# Designing a minibinder for cytochrome c

The target is cytochrome c from Campylobacterota.

Target sequence: MKKVLLTGVMSLALSVSSLSAYDLKSNMLLLNAELREVQQSFISSDKKGVKDSIQRFAKHANDLLGNQKKFEQMLPKDKQNKSNEAVMSAQIIAHNVQIILDAVENKYNQSGKLRREESQRAYTYIEHACFRCHNIVRDEN

Starting binder: SDELDAARARLKEALGLSPDDDVSEAFDQLFVPDQNADDINAFLEEWNQQSPEFKEKFRSKLRRILERKVAASS

A model of the two together, with the target as the first chain:
């Protein structure tokens, strides 16, 4: 009876924590690759490619980071108190994705040069927010 | 370094990426080598604990990204 209870509790705790943390790590790897697709679309001056790639990235980022409770459950137990940083990162990403989309669609009737400069600046804020989330999920200091 | 190169090769093998395939080159372009061997080995140790279903879902998502990169480079 004692052995079974101890084994059951330990197995359950390991399964939940390990799966949540690894799901986050693996999705961060894919999200970084999607962000590099956005970067490459900027470099090639591919306006449709920027729109398509940033929308794919934004959907994935929102699914991963957009719910604070869900994100907290995916963090390693010793980092769950960092959920505020994840929520802020998600908000920074969402805000700057919208800046890029507005620029691509010329929503504010700005020059092509200004729209590209604003989009590139917004991209750097997205990249920084992603690096902060990556640092939260690493097991090491 | 030789350790990093070996770790990357094991990672590609685990992810189902043939070294002779265009997707393997796309992987190198999208997953730039700011990783170190210890981080790759830690990722692989946890990878080996995952279900076949999880592994195939991840490989499928990754391959879709890489095939987009290959197509864009044509």
């Amino acid at each position: 009876m004692k052995k079974v209870l101890l084994t059951g509790v330990m197995s359950l705790a390991l399964s939940v924590s390990s799966l949540s943390a690894y799901d986050l790590k693996s999705n961060m790897l894919l999200l970084n690759a999607e962000l590099r697709e956005v970067q490459q679309s900027f470099i090639s001056s591919d306006k449709k490619g920027v729109k398509d790639s940033i929308q794919r990235f934004a959907k994935h980022a929102n699914d991963l980071l957009g719910n604070q409770k869900k994100f907290e459950q995916m963090l390693p137990k010793d980092k769950q108190n960092k959920s505020n940083e994840a929520v802020m990162s998600a908000q920074i990403i969402a805000h700057n994705v919208q800046i890029i989309l507005d620029a691509v669609e010329n929503k504010y009737n700005q020059s092509g040069k200004l729209r590209r400069e604003e989009s590139q600046r917004a991209y750097t804020y997205i990249e920084h927010a992603c690096f902060r989330c990556h640092n939260i999920v690493r097991d090491e200091n | 370094s030789d350790e990093l190169d070996a770790a990357r090769a094991r990672l590609k093998e685990a992810l189902g990426l043939s070294p002779d395939d265009d997707v393997s080159e796309a992987f190198d372009q999208l997953f730039v080598p700011d990783q170190n061997a210890d981080d790759i080995n830690a990722f692989l140790e946890e990878w080996n604990q995952q279900s076949p279903e999880f592994k195939e879902k991840f490989r499928s998502k990754l391959r879709r990204i890489l095939e987009r990169k290959v197509a864009a480079s044509s």

All structures and binding changes here are a model's predictions, not measurements.

## Helix 4 and the loop before helix 3

Is Arg68→Lys, in the binder's helix 4, a gain-of-affinity swap? No, predicted affinity falls sharply, so the starting design remains the parent, the best design so far. Arg68 forms a salt bridge with the target's Glu37 and lies against its Arg56 despite their like charges. With lysine, the model cannot place the binder reliably, which suggests that positive charge alone cannot replace arginine's reach and flat guanidinium group.

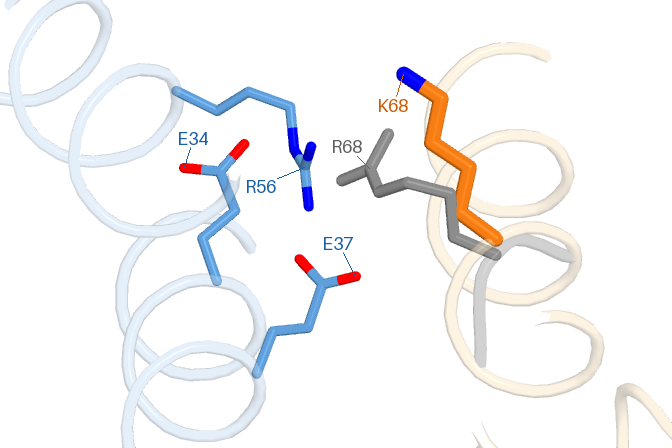
Arg68→Lys on the parent's pose, with the old side chain gray, the new one orange, and target residues Glu34, Glu37 and Arg56 blue. In every panel, a dashed line is a polar contact in that particular model; the text counts only contacts that most of the models share.

What would Val32→Tyr, in the binder's loop, do to complex formation? It is predicted to be strongly disfavoured. Valine rests against the target's Arg36, while the variant finds no dependable binding position. Perhaps the ring needs more room than this loop offers.

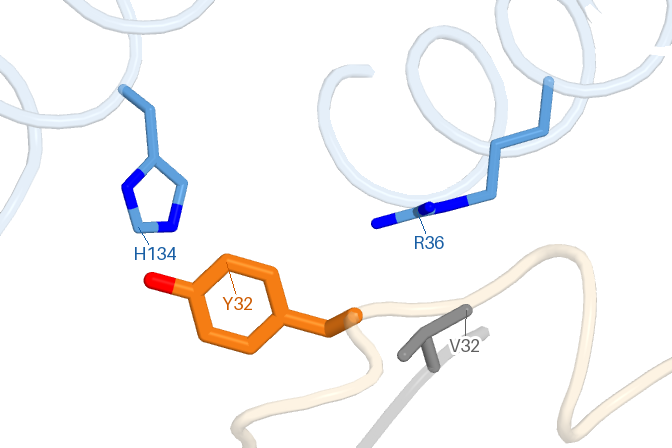
Val32→Tyr on the parent's pose, with target Arg36 and His134.

Does Phe31→Ile, next door, lose or gain affinity relative to the parent? It gains predicted affinity and becomes the new parent. Isoleucine touches the target's Leu29 and Ala33, as phenylalanine did. Elsewhere, binder Leu30 picks up target Ala33 and binder Phe54 picks up target Asp23, while binder Phe43 leaves target Leu29. A smaller hydrophobic side chain may let its neighbours settle more comfortably.

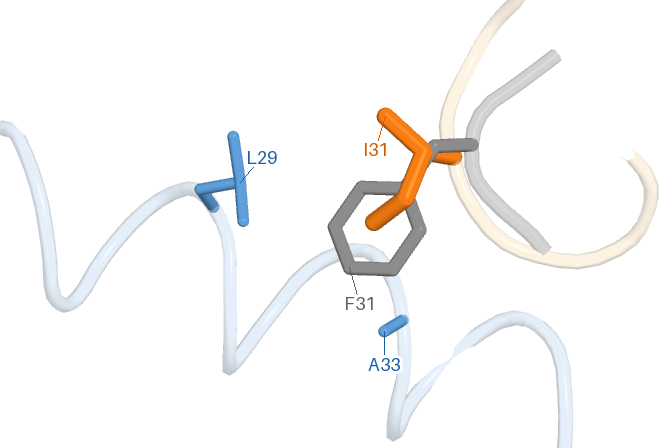
Phe31→Ile with target Leu29 and Ala33.

## The hydrophobic face of helix 4

Compared with the parent, does a binder with Ala6→Glu and Ile65→Leu bind better? No, predicted binding declines, and neither swap is kept. Position 6, in helix 1, makes no lasting target contact either way. At position 65, packing moves from the target's Leu30 and Glu34 to its Ala33, Glu34 and Glu37. This trial alone cannot separate the two effects.

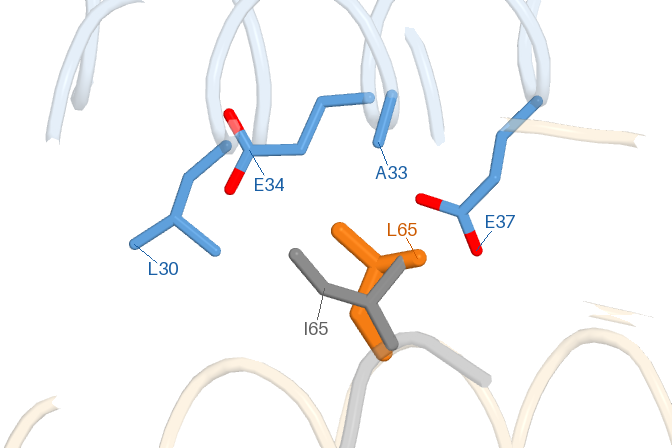
Ile65→Leu with target Leu30, Ala33, Glu34 and Glu37.

Does Phe58→Asp raise the binder's affinity? No, it greatly reduces predicted affinity. The ring covers the target's Ser26, Leu29 and Leu30, and with aspartate no convincing complex emerges. A short, charged side chain is probably costly to bury against two leucines.

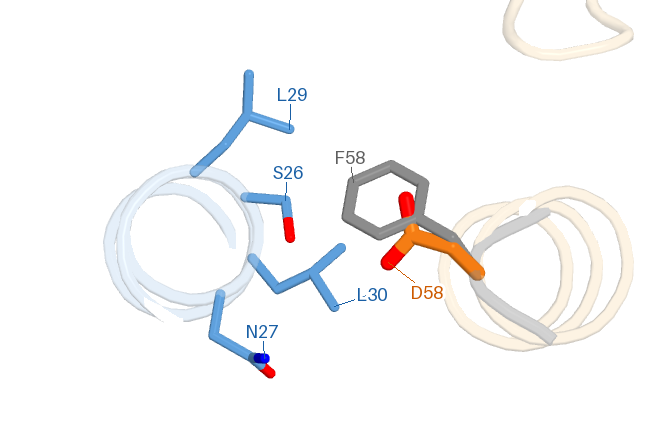
Phe58→Asp on the parent's pose, with target Ser26, Leu29 and Leu30.

How would Ile65→Leu alone affect complex formation? It is predicted to be disfavoured. Leucine keeps the target's Glu34 but trades its Leu30 for Ala33. Binder Phe54 gains target Leu19, while binder Asp39 loses a salt bridge to target Arg138. Isoleucine's branch near the backbone seems to fit better here, with effects that spread across the interface.

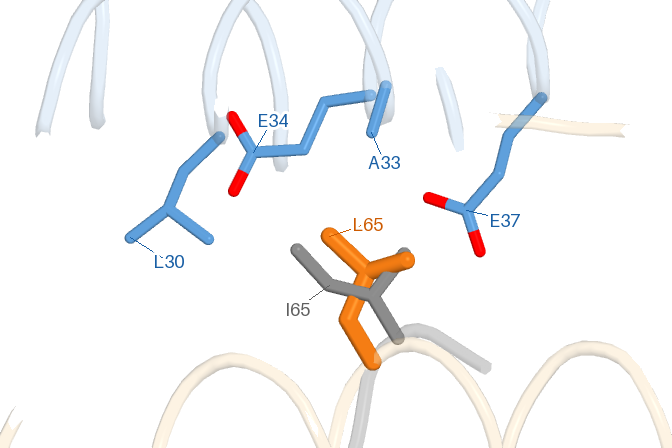
Ile65→Leu alone, with target Leu30, Ala33, Glu34 and Glu37.

Is affinity lost or gained with Phe54→Gln, early in helix 4? Much is lost, the model predicts. Phenylalanine lies against the target's Tyr22 and Asp23, whereas the glutamine variant has no reliable placement. A flexible amide is probably a poor substitute for a ring beside that tyrosine.

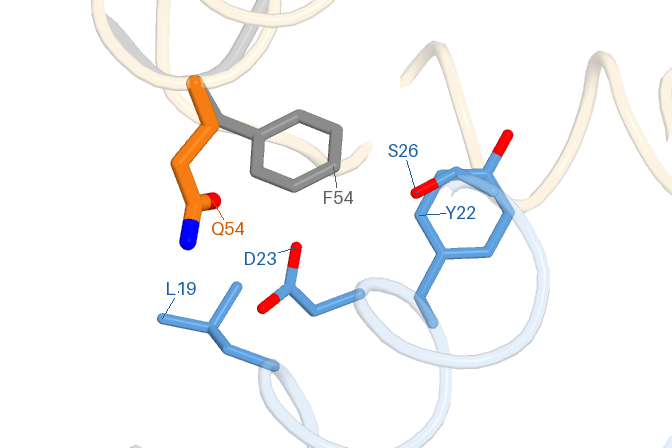
Phe54→Gln on the parent's pose, with target Tyr22 and Asp23.

Does Phe58→His improve on the parent's binding? No, predicted binding declines steeply. Histidine keeps a ring where phenylalanine met the target's Ser26, Leu29 and Leu30, yet the docking becomes uncertain. Both replacements tried here are smaller and more polar, suggesting that this patch needs hydrophobic bulk.

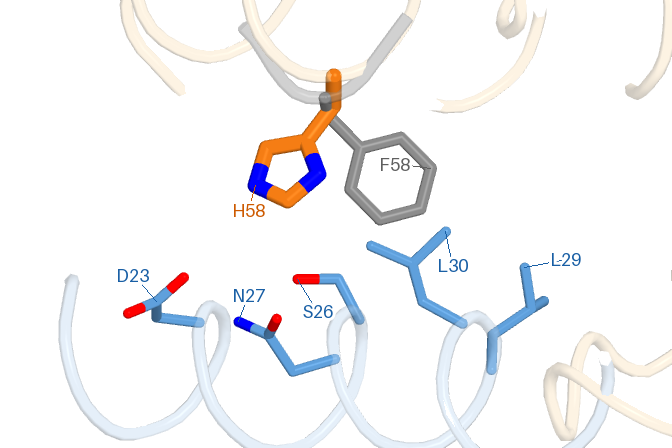
Phe58→His on the parent's pose, with target Ser26, Leu29 and Leu30.

## Around the target's Tyr22

Is Phe43→Leu, in the binder's helix 3, a swap that adds affinity? No, computed affinity drops a long way. Phe43 presses against the target's Tyr22 and also makes a backbone hydrogen bond with it. Leucine yields no trustworthy complex, so hydrophobicity without the ring's size and shape appears insufficient.

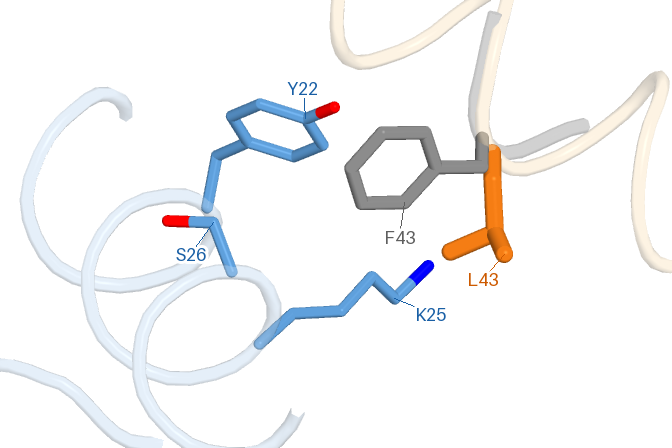
Phe43→Leu on the parent's pose, with target Tyr22, Lys25 and Ser26.

What do you expect Gln50→Met, in the loop after helix 3, to do to complex formation? The model strongly disfavours it. Glutamine touches the target's Tyr22, and with methionine the binder's position is unresolved. That contact does not explain the result, since methionine usually packs well on aromatic rings.

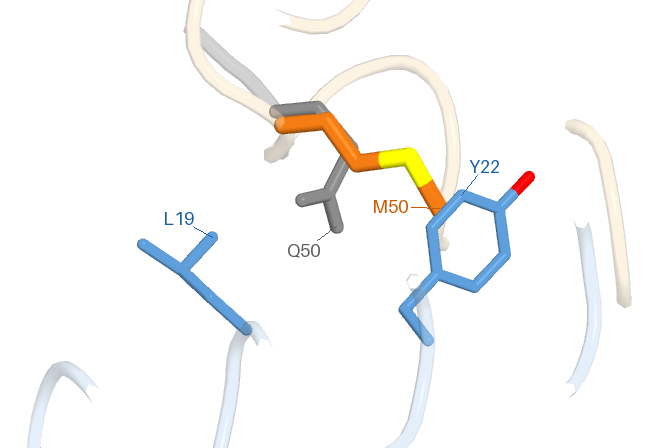
Gln50→Met on the parent's pose, with target Leu19 and Tyr22.

Does the binder lose or gain affinity with Trp47→Tyr and Gln50→Tyr together? It is predicted to lose heavily. Trp47, in helix 3, and Gln50 both contact the target's Tyr22, and the double variant cannot be placed with confidence. The fit around that ring may be disturbed, but either swap could be responsible.

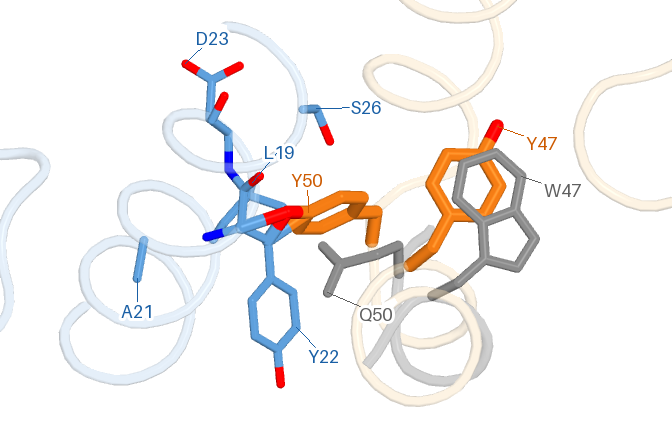
Trp47→Tyr and Gln50→Tyr with target Leu19, Tyr22 and Ser26.

Set against the parent, does Phe54→Thr bind more tightly? No, modelled binding is far weaker. The ring's contacts with the target's Tyr22 and Asp23 give way to no clear arrangement. Threonine, like glutamine, is polar and lacks the broad face that this site seems to prefer.

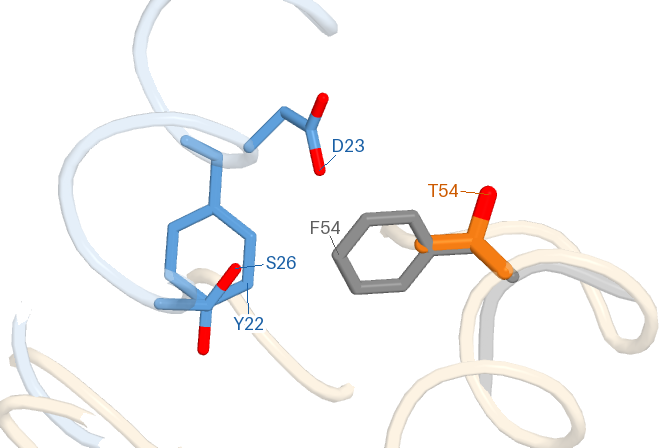
Phe54→Thr on the parent's pose, with target Tyr22, Asp23 and Ser26.

## The later turns of helix 4 and the loop before helix 3

Do Lys61→Arg and Lys69→Val, both in helix 4, bring a gain in affinity? Yes, predicted affinity improves greatly, and this variant becomes the parent. Arg61 stays on the target's Leu30. Position 69 gives up a hydrogen bond to the target's Gln40 and packs against its Arg36 and Glu37, perhaps using their nonpolar stems.

The binder also shifts. Its Phe27 reaches target Leu29, its Phe43 reaches target Lys25, and its Asp34 gains a backbone hydrogen bond to target Arg138. Meanwhile its Leu30 leaves target Glu37, its Ile31 leaves target Leu29, and its Phe43 loses the hydrogen bond to target Tyr22. Neither swap can be credited separately.

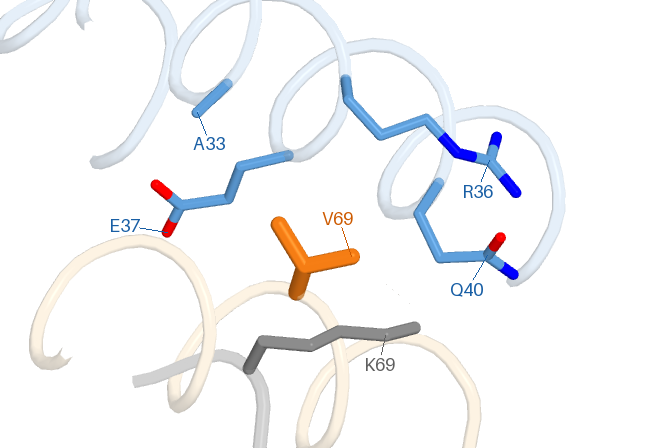
Lys69→Val with target Ala33, Arg36, Glu37 and Gln40.

How would Asn36→Leu with Arg61→Ala affect complex formation? It is predicted to be much less favourable. In the binder's loop, Asn36 only grazes target Arg138, while Arg61 leans on target Leu30. The variant has no credible docked structure. Losing the long side chain over that leucine may matter, though the loop swap could too.

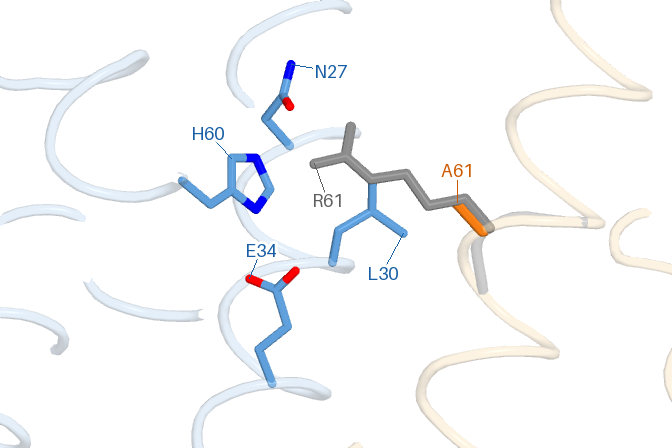
Arg61→Ala on the parent's pose, with target Asn27, Leu30, Glu34 and His60.

Does Ile31→Asn lose or gain affinity against the parent? It loses a great deal of predicted affinity. Binder Ile31 now makes a backbone hydrogen bond to target Asn32, whereas asparagine makes one to target Tyr22, with the binder docked differently. A compact nonpolar residue may help hold this loop in place.

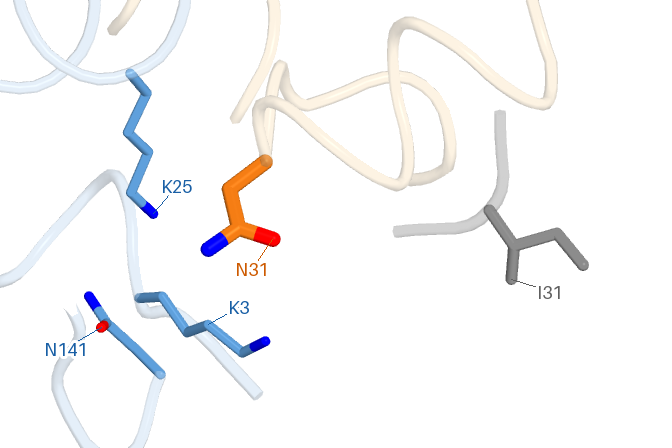
Ile31→Asn with the parent laid onto the variant's pose, and target Lys3, Lys25 and Asn141.

Does Arg68→Glu bind better than the parent? No, predicted binding is much poorer. Arginine packs against the target's Glu37 and Arg56, forming a salt bridge with the former. Glutamate could in principle pair with Arg56, but no settled complex appears. Together with the lysine result, this suggests that both arginine's shape and its charge matter.

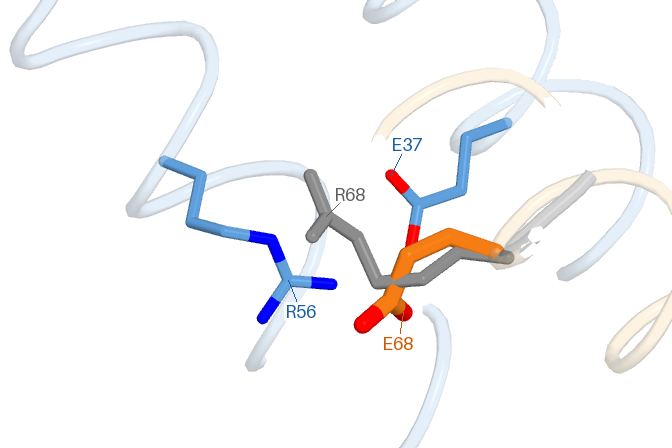
Arg68→Glu on the parent's pose, with target Glu37 and Arg56.

Is Arg68→Glu combined with Ser73→Arg a gain in affinity? No, predicted affinity falls far below the parent's. Binder Arg68 meets target Glu37 and Arg56, and binder Ser73 touches target Gln40, but the variant's placement is uncertain. An arginine farther along the helix apparently cannot make up for the one removed.

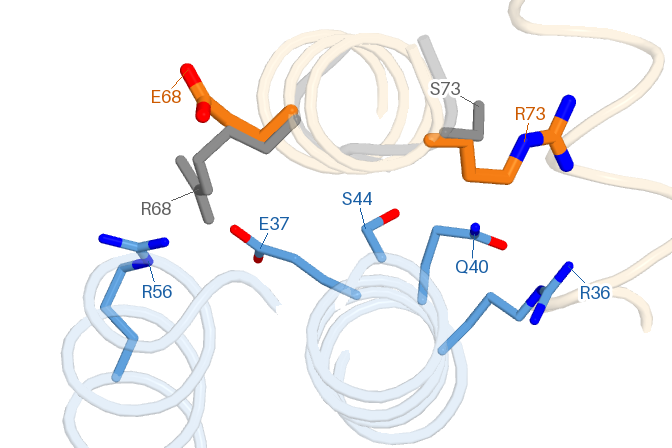
Arg68→Glu and Ser73→Arg on the parent's pose, with target Glu37, Gln40 and Arg56.

## The whole interface

The best design carries Phe31→Ile, Lys61→Arg and Lys69→Val. Its interface is modelled with confidence, and it is predicted to bind far better than the starting binder.

Final binder: SDELDAARARLKEALGLSPDDDVSEAFDQLIVPDQNADDINAFLEEWNQQSPEFKEKFRSRLRRILERVVAASS

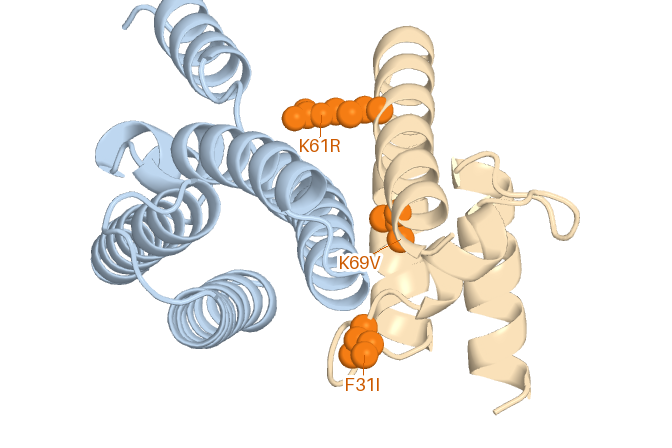
The final complex, with the target pale blue, the binder pale orange, and the side chains that differ from the start as orange spheres.

What does this target want from a binder? The predictions favour surrounding its Tyr22 with the binder's aromatic Phe43, Trp47 and Phe54, together with Gln50, although Trp47 is tested only in a pair. Around the target's Leu29 and Leu30, they favour hydrophobic bulk at binder position 58 and isoleucine over leucine at 65. Beside the target's Glu37, they favour arginine at binder position 68.

The binder's loop does best with compact nonpolar side chains at 31 and 32, and helix 4 benefits from Arg61 and Val69 taken together. The predictions argue against polar replacements at 31, 54 and 58, a bulky ring at 32, and charge reversal at 68. Even conservative swaps deserve caution, since leucine at 43 or 65 and lysine at 68 all weaken predicted binding.